The target is a globin from Schistocephalus solidus: MAQLTEVQKTQLCVEWKQICKNKEDKYALGTEVFRLLFTKYPHYIRLFKRFRDLPNLDSIMQSAAFKAHAMRFIGAIDAIMENLDDESCLVELLKRLAEEHRPRGITENDFYKTLDVAYDALSPALKSDDARVALRQLFDTALSVIRQSLKEEDEKEREETAKSA

The starting design is an 80-residue helical minibinder: GEDEREQRERKQMFIFRVVVFMLSRTESDEQATLKLSFYSLEELENALRLARKKLDPSDPKVRRVIRLLEEAIAKKKAAQ

In silico complex, binder last:
């Protein structure tokens, strides 16, 4: 598992604070993540009951439901950025993300595709190669934690099913 | 306390950087054109202005970015 150096953590945090200063920045950043996600993987729109029946992407992107989701997505990344120096808190944040999404049928591959698109949307806003490398490594680490959490939930479910049999 | 102009300029710069990166990763002009169709005329015009201002036109990759943006803008105007 790749780990972030102190230099990488510091550089990523500094640059993140420069591009994500307020609510409007969160909306702009999140909008680009989901614009790219829905452009690359249009079928993911079906996962969002609150806006999936709107007639086109432009209508979706103007909706309050979309703005709220974009804000929450970047808010989660913002919380992760605040906890790069607190590994136990960071791991707990990521485990809760996995736990919240598993009942909806969200798989590791869905997380991978979303984080891959998020990297493409967010990394261009970073100025240094160190920050961009750090962001990639952070997302790879996040995916590794999410993968492990999903496996643990699957094992718990399998044990419950075996007991019932 | 940031004024509205500074907020707008930061958003414009962010979108410009995303578009340039996206086009650099999209080798097919047909796919690039499809991806640009999801940006508004205003967003594309701002991206083109920034590309002409900030990028070096002696680079063939930059010339491709500018050409694709010009074509996308023309399509948006023709559809109005």
């Amino acid at each position: 598992m790749a780990q972030l150096t102190e230099v990488q953590k510091t550089q990523l945090c500094v640059e993140w604070k420069q591009i994500c200063k307020n609510k409007e920045d969160k909306y702009a950043l999140g909008t680009e993540v989901f614009r790219l996600l829905f452009t690359k993987y249009p079928h993911y729109i079906r996962l969002f009951k609150r806006f999936r029946d709107l007639p086109n992407l432009d209508s979706i992107m103007q909706s309050a439901a979309f703005k709220a989701h974009a804000m929450r997505f970047i808010g989660a990344i913002d919380a992760i950025m605040e906890n790069l120096d607190d590994e136990s808190c960071l791991v707990e944040l990521l485990k809760r993300l996995a736990e919240e999404h598993r009942p909806r049928g969200i798989t590791e591959n869905d997380f991978y595709k979303t984080l891959d698109v998020a990297y493409d949307a967010l990394s261009p806003a970073l100025k240094s190669d160190d920050a961009r490398v750090a962001l990639r490594q952070l997302f790879d680490t996040a995916l590794s934690v999410i993968r492990q959490s999903l496996k643990e939930e699957d094992e718990k479910e399998r044990e419950e099913t075996a007991k019932s049999a | 306390g940031e004024d509205e102009r500074e907020q707008r300029e930061r958003k414009q710069m962010f979108i410009f950087r995303v578009v340039v990166f996206m086009l650099s990763r999209t080798e097919s002009d047909e796919q690039a054109t499809l991806k640009l169709s999801f940006y508004s005329l205003e967003e594309l015009e701002n991206a083109l202005r920034l590309a002409r201002k900030k990028l070096d036109p002696s680079d063939p990759k930059v010339r491709r970015v500018i050409r694709l943006l010009e074509e996308a803008i023309a399509k948006k105007k023709a559809a109005q």

The site is mostly helical. It combines the target's nonpolar Ala28, Leu29, Leu36, Leu57, Pro124 and Ala125 with acidic Glu24, Asp25, Glu32 and Asp120 and basic Lys21 and Arg35. The binder's first helix lies across it, while its Phe38, Tyr39 and Glu43 gather around the target's Arg35. Every structure and binding effect described here is predicted, not measured.

## Variant 1: positions 21 and 43

With Phe21→Ile + Glu43→His introduced, predicted affinity falls sharply. No reliable pose emerges. In the starting design, Phe21 in helix 1 rests on the target's Asp120 and Pro124, and Glu43 in helix 3 forms a salt bridge with its Arg35. Losing either the flat ring or the negative charge could be responsible.

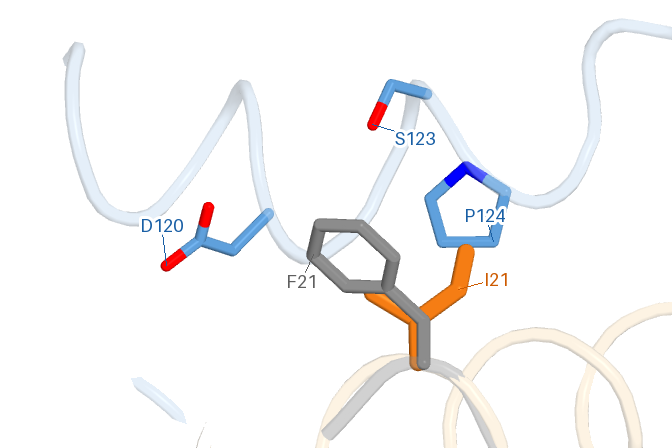
Phe21→Ile, overlaid on the earlier pose near the target's Asp120 and Pro124, with the old side chain gray, the new one orange and target residues blue. Each close-up shows one of several predicted models, with close polar atoms joined by dashes; a bond that most other predictions lack is treated as absent in the text.

## Variant 2: positions 7 and 38

Bearing Gln7→Ile + Phe38→Lys, the binder is predicted to bind far less strongly. Its placement becomes uncertain. Gln7 in helix 1 hydrogen-bonds to the target's Asn22 and Asp25, which an isoleucine side chain cannot do. Phe38 in helix 2 covers the target's Thr39 and Leu57, where lysine would bring a positive charge near Arg35. Both replacements plausibly contribute.

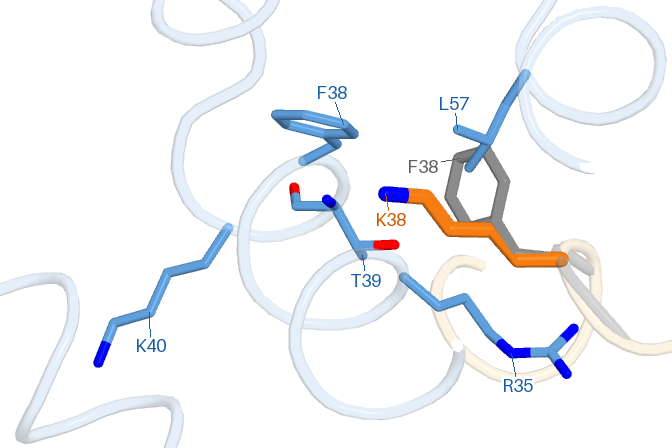
Phe38→Lys, overlaid on the earlier pose near the target's Arg35, Thr39 and Leu57.

## Variant 3: positions 2 and 43

Glu2→Arg + Glu43→Ala is computed to be highly unfavorable for binding. The model cannot settle on a pose. Glu2, in the opening loop, only grazes the target's Asn22, so losing the Glu43 salt bridge is the likelier cause, although neither replacement is tested alone.

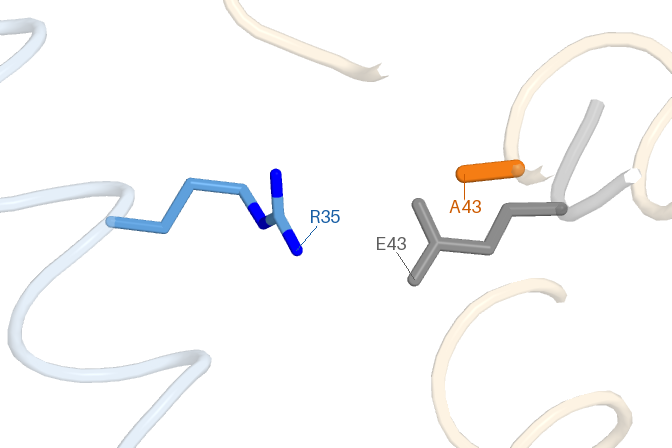
Glu43→Ala beside the target's Arg35.

## Variant 4: positions 25 and 35

With Arg25→Lys + Lys35→Met introduced, predicted affinity rises. Arg25, late in helix 1, has no steady partner, whereas lysine forms a salt bridge with the target's Asp120. In helix 2, Met35 gives up a faint touch on the target's Thr39, and elsewhere the binder's Met22 settles against Leu36. The new charge pair probably helps, suggesting that side-chain geometry matters even when charge is conserved. This variant becomes the working design.

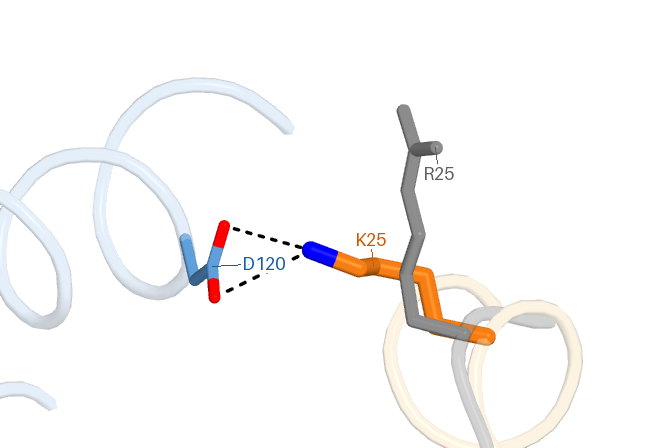
Arg25→Lys beside the target's Asp120.

## Variant 5: positions 32 and 34

Bearing Ala32→Gly + Leu34→Phe, the binder is expected to bind about as strongly as the working design. Both positions lie in helix 2, initially without steady target contacts. Glycine adds none, and phenylalanine only brushes the target's Thr39. Neither is kept.

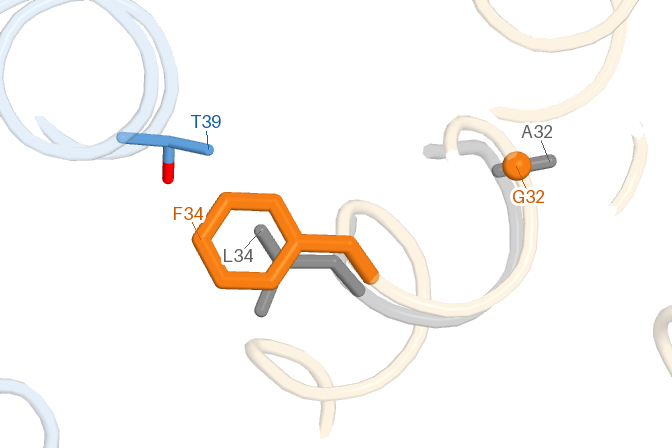
Ala32→Gly + Leu34→Phe, shown with the target's Thr39.

## Variant 6: positions 34 and 63

Leu34→Phe + Arg63→Gln is roughly neutral for predicted binding. Phe34 now packs against the target's Thr39, while position 63 in helix 4 stays out of the interface. This added contact appears to be worth little, and the working design stands.

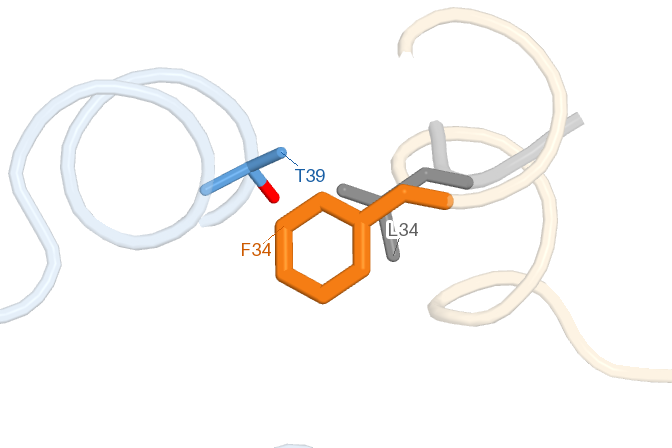
Leu34→Phe beside the target's Thr39.

## Variant 7: positions 14 and 34

With Phe14→Met + Leu34→Phe introduced, predicted affinity holds about steady. Phe14 in helix 1 sits among the target's Ala28, Leu29, Glu32 and Ala125. Methionine retains all but Ala125, the binder's Val18 picks up Pro124, and Phe34 skims Thr39. A flexible nonpolar chain seems able to substitute for the ring, but the pair is not adopted.

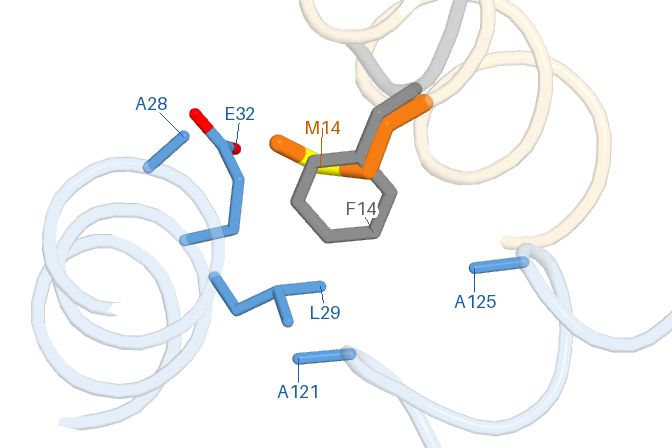
Phe14→Met among the target's Ala28, Leu29, Glu32 and Ala125.

## Variant 8: positions 14 and 26

Bearing Phe14→Met + Thr26→Met, the binder has essentially unchanged predicted strength. Met14 again lacks the Ala125 contact, and loop position 26 has no steady partner either way. The binder's Met35 and Tyr39 gain packing on the target's Leu36 and Glu32, respectively, without evident benefit. The working design stays.

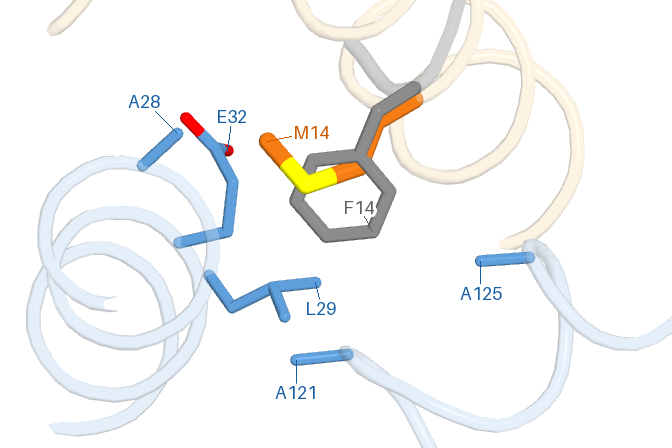
Phe14→Met with the target's Ala28, Leu29, Glu32 and Ala125.

## Variant 9: positions 10 and 11

Arg10→Gln + Lys11→Phe is strongly unfavorable for modelled binding. Originally, these helix 1 residues supply a salt bridge to the target's Asp25 and packing on its Ala28, respectively. The variant docks differently, with Phe11 against Asp58, Met61 and Gln62, and Gln10 scarcely reaching Gln62. Removing a charged anchor while adding a bulky ring may favor the shift.

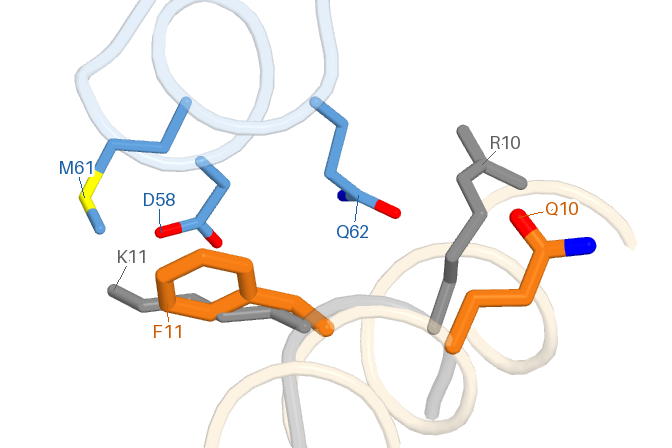
Arg10→Gln + Lys11→Phe near the target's Asp58, Met61 and Gln62, with the old binder overlaid on the new pose.

## Variant 10: positions 17 and 39

With Arg17→Gln + Tyr39→Phe introduced, predicted affinity drops steeply. No dependable pose is found. Arg17 in helix 1 packs on the target's Pro124 and hydrogen-bonds to its backbone. Tyr39, in the loop after helix 2, leans on the target's Arg35 and hydrogen-bonds to Glu32. Glutamine is shorter and uncharged, and phenylalanine lacks the hydroxyl, so either could matter.

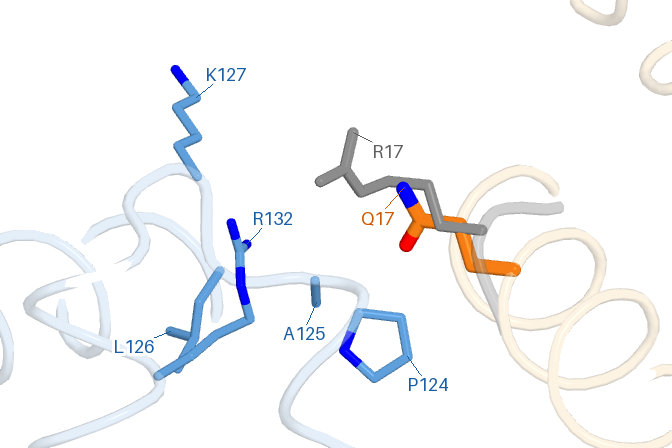
Arg17→Gln near the target's Pro124 and Ala125.

## Variant 11: positions 11 and 17

Bearing Lys11→Ile + Arg17→Lys, the binder is predicted to bind more strongly. Ile11 keeps the contact with the target's Ala28 and extends it to Glu24. Lys17 still packs on Pro124 but loses the backbone hydrogen bond, and the binder's Gln7 loses its bond to Asp25. Its Lys25 and Tyr39 add packing on Asp120 and Glu32, respectively. Better packing may outweigh the lost bonds. Both replacements enter the working design.

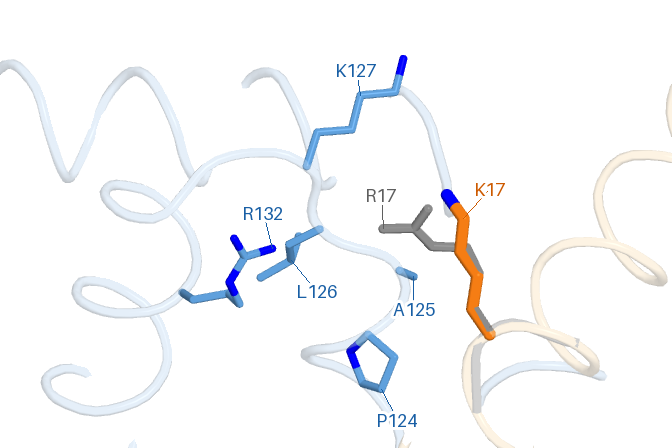
Arg17→Lys near the target's Pro124 and Ala125.

## Variant 12: positions 14 and 15

Phe14→Met + Ile15→Arg is favorable for predicted binding. Met14 contacts the target's Leu29, Glu32 and Ala125 and adds Ala28. Next to it in helix 1, Ile15 hardly reaches Glu32, whereas arginine packs against it and forms a salt bridge, despite the target's Arg35 nearby. The binder's Met22, Lys25 and Tyr39 lose some packing. Since earlier Met14 variants are neutral, Arg15 is the likelier source of the gain, though it is not isolated. Both are carried forward.

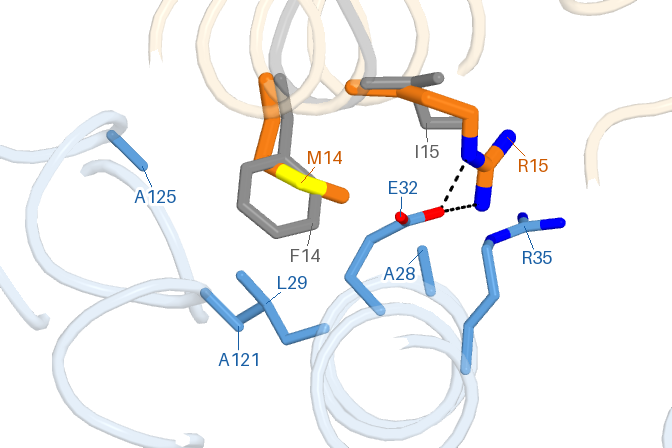
Phe14→Met + Ile15→Arg near the target's Ala28, Leu29, Glu32, Arg35 and Ala125.

## Variant 13: positions 26 and 34

With Thr26→Met + Leu34→Phe introduced, predicted affinity falls. Previously without steady contacts, both positions now reach the target's Thr39, Met26 only lightly. The binder's Met35 joins them, and its Phe38 meets the target's own Phe38. These added contacts do not explain the decline, and each replacement has appeared in a neutral variant. The pair is dropped.

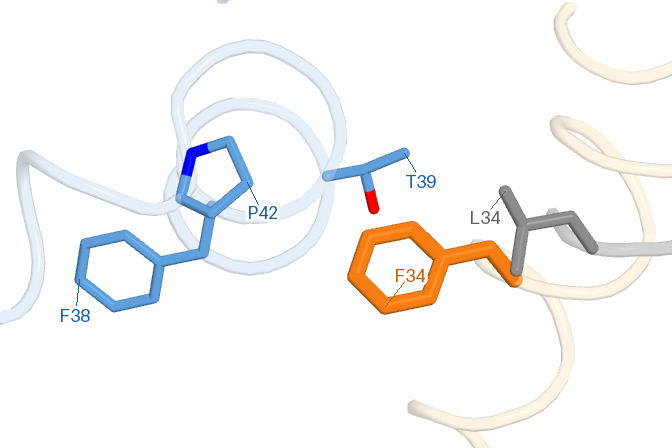
Leu34→Phe near the target's Phe38, Thr39 and Pro42.

## Variant 14: positions 13 and 34

Bearing Met13→Glu + Leu34→Phe, the binder is computed to bind with much the same strength. Position 13 in helix 1 has no steady target contact with either side chain. Phe34 again rests on the target's Thr39 to no apparent advantage, so the working design is retained.

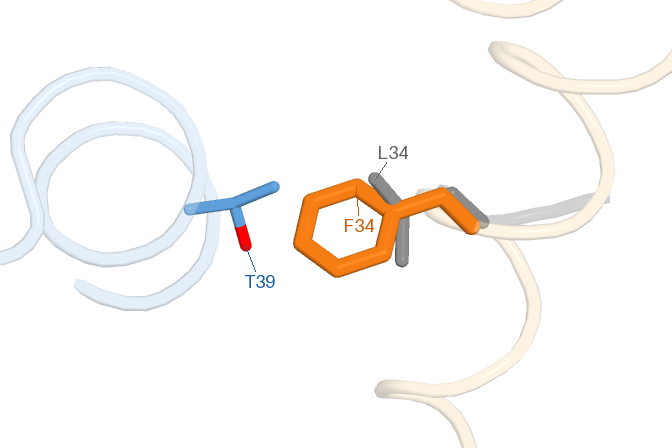
Leu34→Phe next to the target's Thr39.

## Variant 15: positions 17 and 39

Lys17→Glu + Tyr39→Trp is predicted to be very unfavorable for binding. The pose becomes unreliable. Glutamate reverses the charge beside the target's Pro124, and tryptophan replaces the hydroxyl that bonds to Glu32 with a larger ring system. As in variant 10, both positions change together, so their effects cannot be separated.

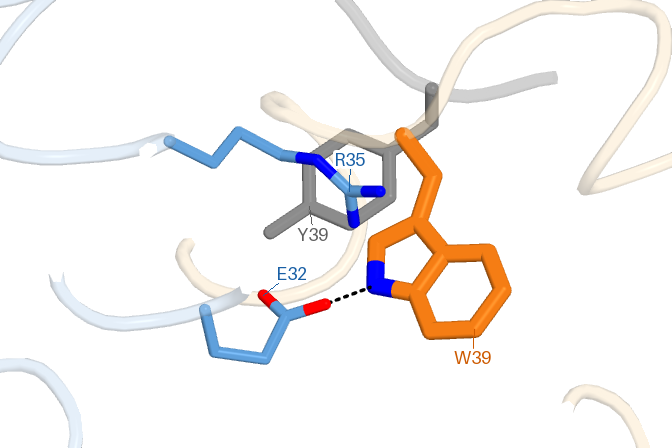
Tyr39→Trp near the target's Glu32 and Arg35.

## Variant 16: positions 2 and 21

With Glu2→Ala + Phe21→Tyr introduced, predicted affinity stays about level. Ala2 gives up faint contacts with the target's Lys21 and Asn22. Tyr21 preserves the ring's packing on Asp120 and Pro124 and adds a hydrogen bond to Asp120. The binder's Met22 gains contact with Asp120, while Ile11 loses Glu24. The new bond may merely offset the cost of stripping water from polar groups. Neither replacement is kept.

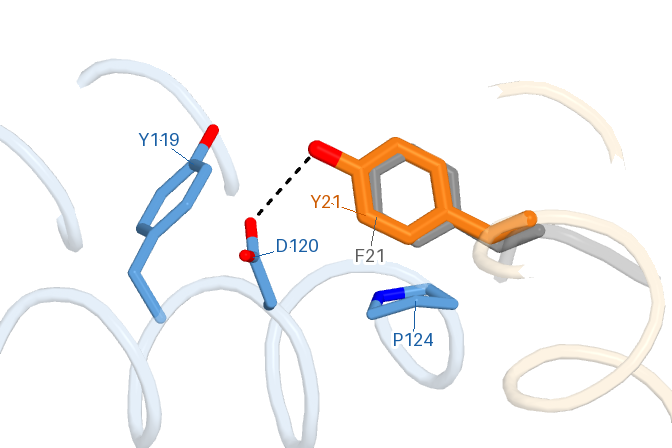
Phe21→Tyr near the target's Tyr119, Asp120 and Pro124.

## What the predictions favor

The best design is variant 12, carrying Lys11→Ile + Phe14→Met + Ile15→Arg + Arg17→Lys + Arg25→Lys + Lys35→Met. It has a confidently modelled interface and is predicted to bind far better than the starting design.

Its sequence is: GEDEREQRERIQMMRFKVVVFMLSKTESDEQATLMLSFYSLEELENALRLARKKLDPSDPKVRRVIRLLEEAIAKKKAAQ

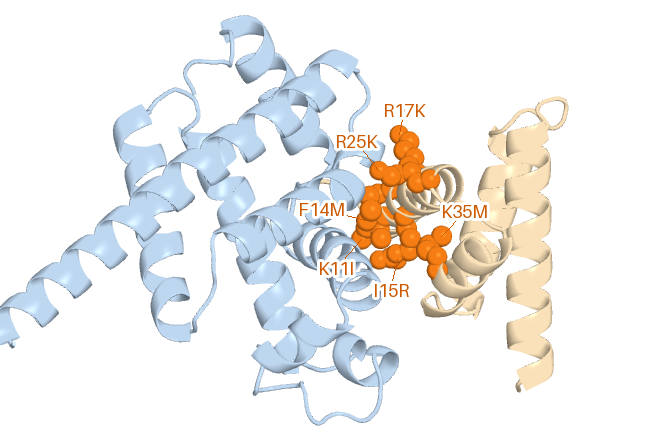
The final complex, with the target pale blue, the binder pale orange and side chains that differ from the start as orange spheres.

The predictions favor a first helix that offers positive side chains to the target's acids: Arg10 to Asp25, Arg15 to Glu32 and Lys25 to Asp120. Between them, they favor nonpolar packing, with Ile11 on Ala28, methionine or phenylalanine at 14 over Leu29, a phenylalanine or tyrosine ring at 21 on Pro124, and Met22 on Leu36. The binder's position 17 suits a long basic chain beside Pro124, and its Gln7 supplies a hydrogen bond to Asn22.

Around the target's Arg35, the favored arrangement keeps the binder's Phe38 on Thr39 and Leu57, Tyr39 bonded to Glu32, and Glu43 as the opposite charge.

Paired replacements leave individual causes uncertain, but the predictions argue against removing charge at binder positions 10, 17 or 43, losing the ring at 21 or 38, or removing the hydroxyl at 39. Extra bulk at 26 or 34 brings no predicted gain, and enlarging both together is best avoided.